The target is a bacterial PPOX class F420-dependent oxidoreductase of the TIGR03668 family.

Target sequence: MTARDRGASRDTARGDALGPEARDVLDRHRVAHLATADRGGVPHVVPLCYARDGDMLYFVIDAKPKRRTGTALKRMRNLLENPAVALVVDDYDEDWTRLAYVLVHGRAAVVTDATEARRALGALRAKYPQYRAMDLDGPEHPVVRVSVEHVHLWRAS

Starting minibinder sequence: PPEEEHLKRKAELIEILIRIFIDKVKPVLAELKKSGDVKQASSDIKYIAGQILTLIEMILNHN

The two are predicted to dock like this:
Amino acid sequence: MTARDRGASRDTARGDALGPEARDVLDRHRVAHLATADRGGVPHVVPLCYARDGDMLYFVIDAKPKRRTGTALKRMRNLLENPAVALVVDDYDEDWTRLAYVLVHGRAAVVTDATEARRALGALRAKYPQYRAMDLDGPEHPVVRVSVEHVHLWRAS
Amino acid sequence: PPEEEHLKRKAELIEILIRIFIDKVKPVLAELKKSGDVKQASSDIKYIAGQILTLIEMILNHN
Repeated sequence: MTARDRGASRDTARGDALGPEARDVLDRHRVAHLATADRGGVPHVVPLCYARDGDMLYFVIDAKPKRRTGTALKRMRNLLENPAVALVVDDYDEDWTRLAYVLVHGRAAVVTDATEARRALGALRAKYPQYRAMDLDGPEHPVVRVSVEHVHLWRAS
Repeated sequence: PPEEEHLKRKAELIEILIRIFIDKVKPVLAELKKSGDVKQASSDIKYIAGQILTLIEMILNHN
């Protein structure tokens, strides 16, 4: 039995994309795990860096074209044929009364509007200093938007 | 055979990307007709095309 299975209460913000508590948890976490699936429903889960702007979450394909891995390509293939995605961030602590997670269900799409892409990169650069030194502003680095549909916040306490 | 399925899947993804390109270029052309701003429309179309080509290359260059 894990502490996550023994949580005290759950704040589901269905219909309200991101409430203040979920926004705070998402903003302070540095790594999320993104689940995508192909059209047959075969799951794929990878860690990624992300940033929030309003009720949207964003990530960028930050590797140069020749350095892209199979996992980066699989994620993109999946979301093109099945836009349904899930994303989780969590707190682990040896004091299990401090455990928490935020689970987001949403839809992923490639950002094709340059103004939105620039704004998303701004949010990513504000959160990750490493991105400030990278040349990510061109179309060779696709930005992906996750439009949040449902949020599940769980806390052990 | 698996090779035929992989080619079919790639073709389907490319068709999706072509649809996205068309859907995103249409409003740029409408704004060009309204504003006359050829430089902005050219820049917007180049950005959209660059992204679509990048995604196509990712599909074609990896299985």

All structures and binding outcomes described here are computed predictions, not measurements.

## K24R

The first mutant carries K24R in binder helix 1 and is predicted to bind better than the start. Lysine rests against target T112, whereas arginine also forms a hydrogen bond with T112 and a salt bridge with D113. Its broad guanidinium group probably helps it engage both loop residues at once. This mutant becomes the current lead.

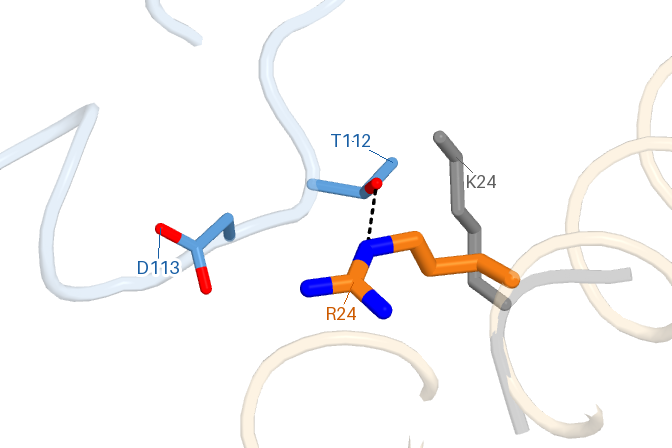
K24R beside target T112 and D113, with the old side chain in gray, the new one in orange and target residues in blue. These views use one predicted model apiece and draw its polar contacts as dashes; some don't hold up in repeat predictions, and the text doesn't count them.

## I48A

I48A, in helix 2, has a large positive predicted effect and is carried forward. Isoleucine lies against target T112, while alanine only grazes it, and binder L13 loses contact with target L80. These losses do not explain the gain, although the smaller residue may let the helix settle more comfortably against the target.

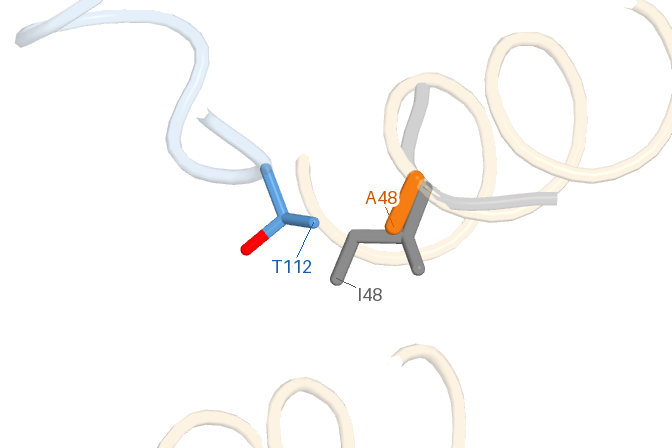
I48A beside target T112.

## I59V

With I59V, late in helix 2, predicted binding is essentially unchanged, and the current lead keeps I59. Both side chains make only marginal contact with target L80, so the missing methyl group appears to matter little in this background.

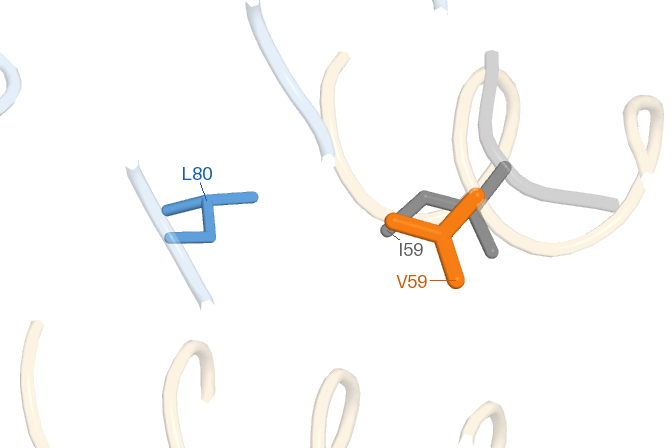
I59V near target L80.

## Y47A

The helix 2 mutant Y47A is predicted to bind far worse. Tyrosine spreads across target T112, D113, A114, A117 and P139, whereas the alanine mutant cannot be placed reliably on the target. The large ring thus seems to anchor the binder between separate stretches of the target chain, and Y47 stays.

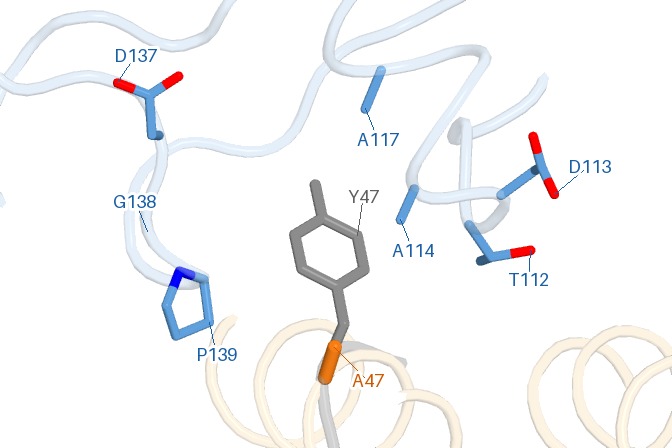
Y47A among target T112, D113, A114, A117 and P139.

## Q51V

The predicted effect of Q51V, a turn further along helix 2, is positive. Glutamine forms a hydrogen bond with the target backbone at V111 and touches P139. Valine gives up that bond but meets both P139 and P142, suggesting that a compact nonpolar group suits these prolines. Elsewhere, binder M58 gains contact with target I61, and a backbone hydrogen bond links binder H62 to target R77. V51 joins the current lead.

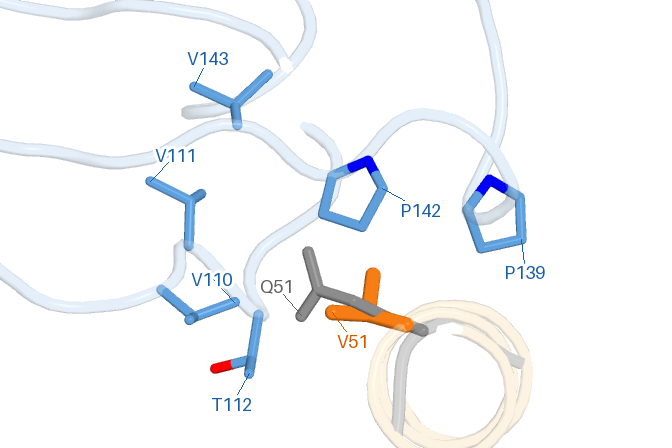
Q51V with target V111, P139, P142 and their neighbors.

## L17Y

L17Y, in helix 1, has a strongly negative predicted effect and is not retained. Tyrosine contacts target L80 as leucine does, but binder L13 separates from target R77, and binder V51 and L55 from target P142. Losses on both helices suggest that the bulky ring shifts the binder on its site.

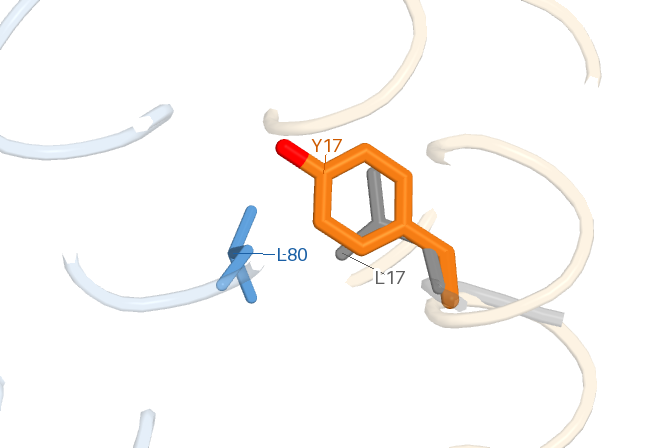
L17Y against target L80.

## L13E

The helix 1 mutant L13E is predicted to bind about as well as the current lead. Both side chains lie against target R77 and E81. Glutamate adds a salt bridge with R77 but brings its negative charge close to E81, and the backbone hydrogen bond between binder H62 and target R77 disappears. These changes plausibly cancel, and L13 remains.

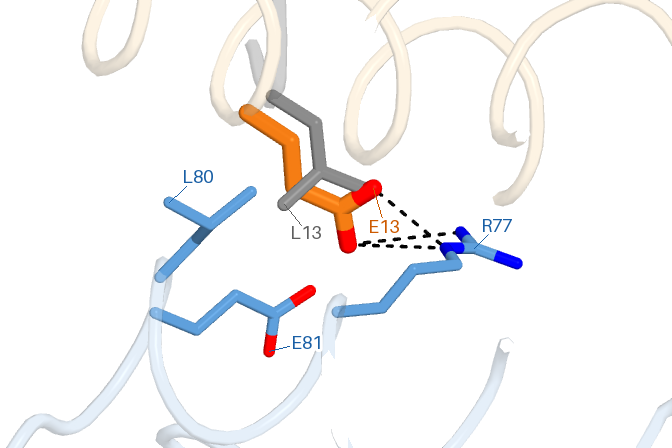
L13E facing target R77, L80 and E81.

## H6E, I16Y and L55V

Combining H6E and I16Y in helix 1 with L55V in helix 2 gives a mutant predicted to bind better. Where H6 hardly reaches target R77, E6 forms a salt bridge. Y16 touches target L80 as isoleucine does, and V55 keeps target M76 and V110 but loses P142. Binder I59 now meets target R77 and L80, while binder V51 leaves P142. Binder H62 exchanges target G70 for K74 and loses its backbone hydrogen bond to R77.

The salt bridge is a plausible contributor, but no mutation here is tested alone. All three enter the current lead.

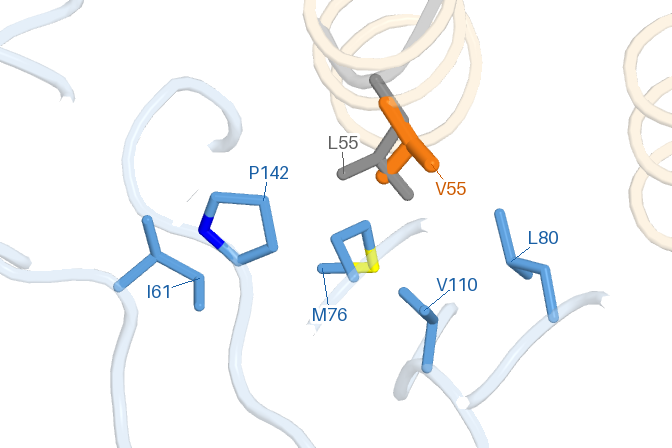
L55V with target I61, M76, L80, V110 and P142.

## H62Q

H62Q, in the binder's C-terminal loop, is neutral for predicted binding. Glutamine preserves the contact with target L73 and a hydrogen bond to R77, although it no longer nestles against K74 and R77. The retained interactions may be sufficient here. The current lead keeps H62.

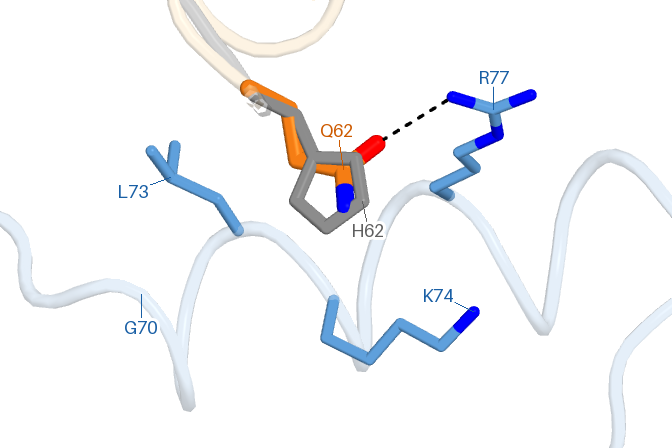
H62Q beside target G70, L73, K74 and R77.

## R9D, L13D and V51F

A mutant with R9D and L13D in helix 1 and V51F in helix 2 is predicted to bind far worse. D9 turns a like-charge pairing with target R39 into a salt bridge. D13 forms salt bridges with target R39 and R77, but loses leucine's contact with L80 and sits near the acidic E81. F51 leaves target P139 for V110, T112 and P142, while binder V55 loses V110.

Crowding by phenylalanine or the loss of leucine's nonpolar surface could outweigh the new salt bridges, though the causes cannot be separated. None of these mutations is kept.

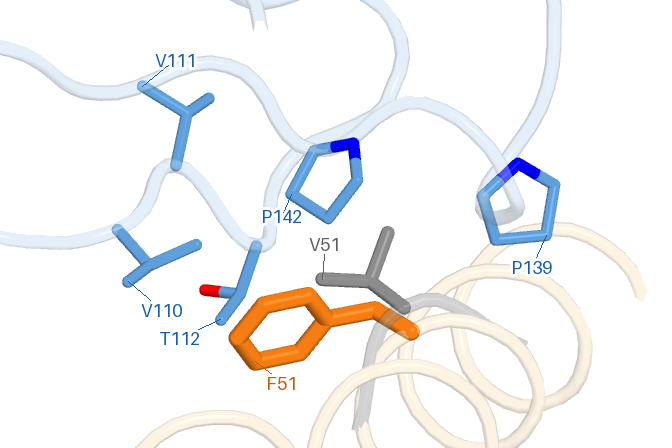
V51F among target V110, T112, P139 and P142.

## R24E, V55M and M58I

Together, R24E in helix 1 and V55M and M58I in helix 2 have a negative predicted effect. E24 forms a hydrogen bond with target T112 but replaces the salt bridge to D113 with a like-charge pairing. M55 adds target L80 to valine's contacts, while I58 keeps target L73 and M76 and loses I61 and R68. Repulsion at position 24 and shorter reach at position 58 are both plausible costs. The current lead stands.

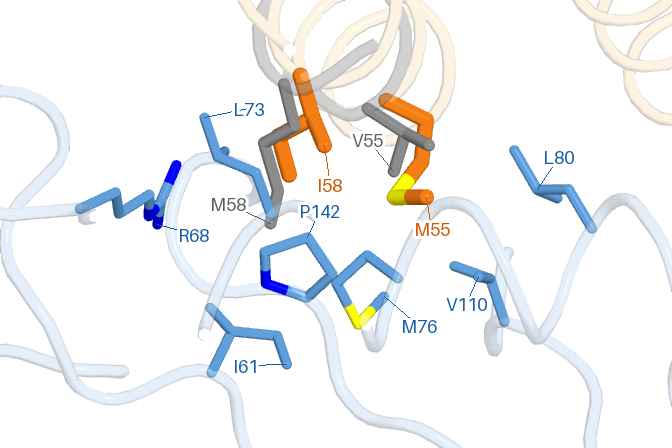
M58I and V55M with target I61, R68, L73, M76, L80 and V110.

## Y16M

Y16M leaves predicted binding about the same and is not adopted. Methionine rests on target L80, as tyrosine and isoleucine do, so this helix 1 position appears to accept varied hydrophobic shapes without needing a ring.

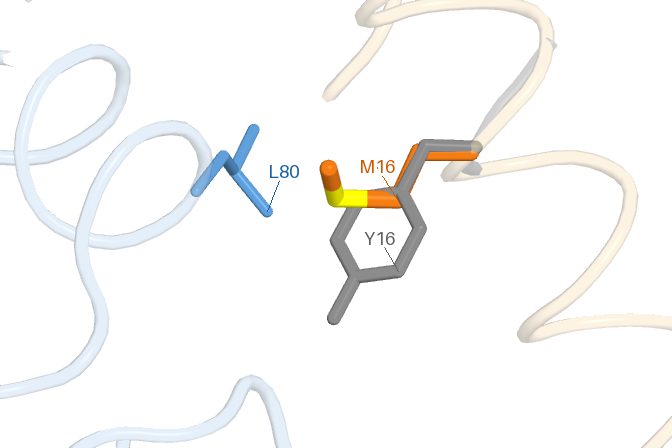
Y16M beside target L80.

## R24L, M58Q and I59D

The mutant bearing R24L in helix 1 with M58Q and I59D in helix 2 is predicted to bind much worse. L24 stays against target T112 and D113 but cannot form the salt bridge. Q58 merely brushes target R68 and L73, losing I61 and M76, and D59 trades target R77 and L80 for faint contact with L73 and M76. Binder L17 and V55 also lose target L80 and V110, respectively, although binder A48 and I52 gain T112.

Polar groups facing a largely hydrophobic patch may compound the loss of the salt bridge, but their shares are unresolved. The mutant is set aside.

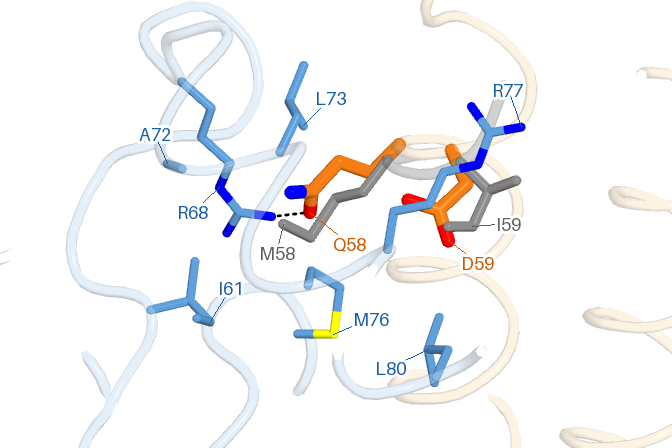
M58Q and I59D facing target I61, R68, L73, M76, R77 and L80.

## Y47L

For Y47L the predicted effect is negative, so tyrosine stays. Leucine holds target A114 and P139 but loses T112, D113 and A117, while binder I52 gains contact with T112. Partial coverage of tyrosine's site would explain why the penalty is milder than with alanine.

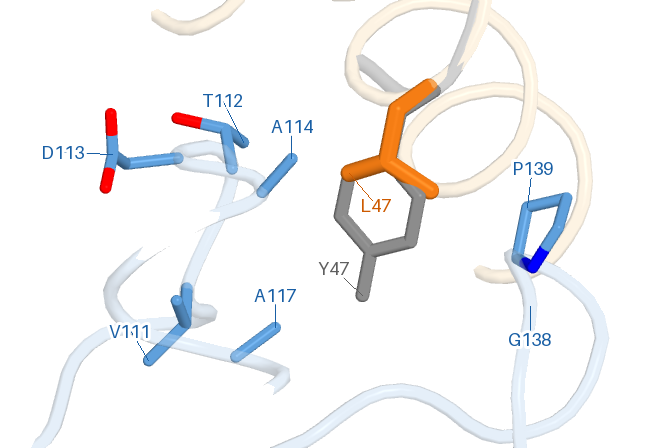
Y47L among target T112, D113, A114, A117 and P139.

## G50W, V51W and T54K

With G50W, V51W and T54K, all in helix 2, the mutant is predicted to bind far worse. In the current lead, G50 lies just within reach of target P139 and V51 rests against it, while T54 forms a hydrogen bond with the P139 backbone and contacts target E140 and P142. The mutant has no dependable modelled position on the target, so its new contacts are unknown.

Two tryptophans and a long lysine may be too bulky where the helix runs close to this target loop, and replacing threonine removes the hydroxyl that likely makes the hydrogen bond. The penalty cannot be assigned to any one mutation, and none is retained.

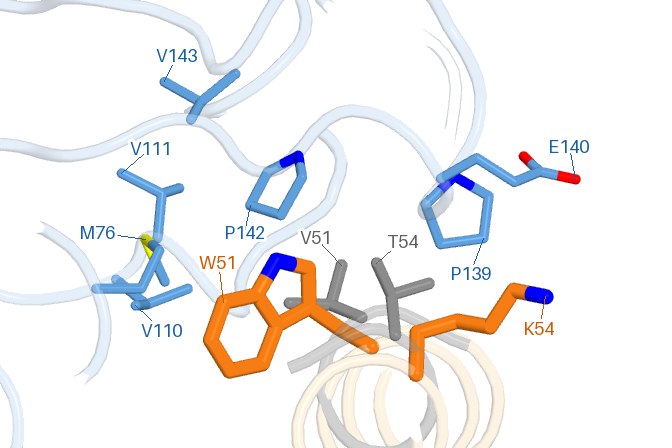
V51W and T54K with target M76, V110, P139, E140 and P142.

## L17F

The L17F mutant is predicted to bind worse and is not carried forward. Phenylalanine keeps target L80 and adds V110, but binder V55 exchanges target M76 for L80, and binder M58 and I59 lose target I61 and R77, respectively. As with tyrosine, a ring at this helix 1 position seems to disturb the seating of helix 2.

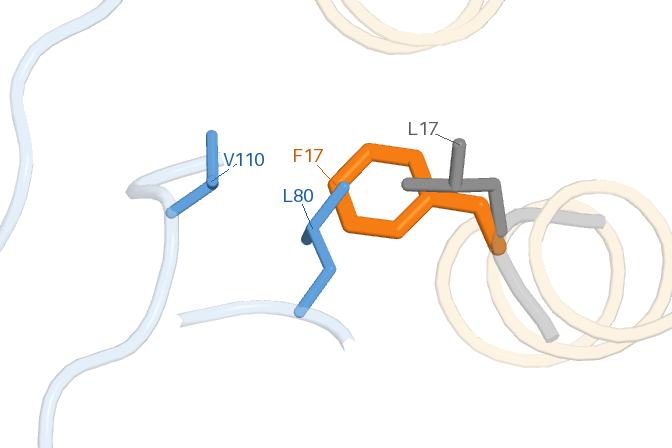
L17F beside target L80 and V110.

## The resulting design

The best design overall carries H6E, I16Y, K24R, I48A, Q51V and L55V, and is predicted to bind far better than the start.

Final sequence: PPEEEELKRKAELIEYLIRIFIDRVKPVLAELKKSGDVKQASSDIKYAAGVILTVIEMILNHN

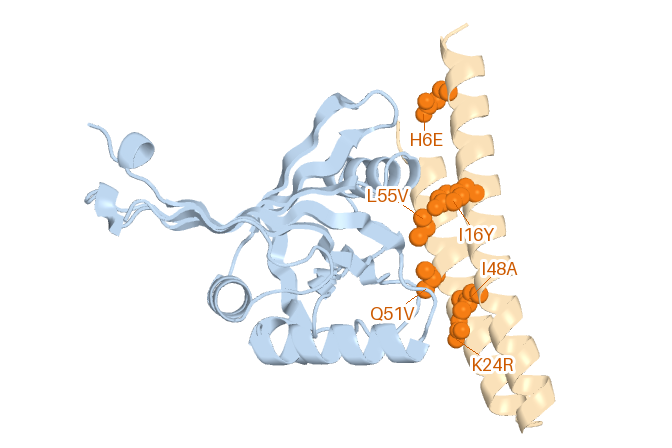
The whole final complex, with the target in pale blue, the binder in pale orange and side chains that differ from the start as orange spheres.

Against this target, the predictions favor a large aromatic residue at binder position 47, spanning target T112 to A114 and P139, and an arginine at 24 that pairs with target D113. Modest size is preferred nearby, with alanine at 48, valine at 51 and leucine at 17. Binder V55, M58 and I59 provide hydrophobic cover around target L73, M76 and L80, and binder E6 pairs with target R77, although support for these choices comes from combined mutations. Binder E12 and T54 add modelled polar links to target R39 and the P139 backbone, respectively, while positions 13, 16 and 62 tolerate some variation.

The predictions disfavor shrinking Y47 or placing a ring at 17. With less certainty, because the mutations occur in groups, they also argue against bulky residues at 50, 51 and 54, polar residues at 58 and 59, and removal of the positive charge at 24.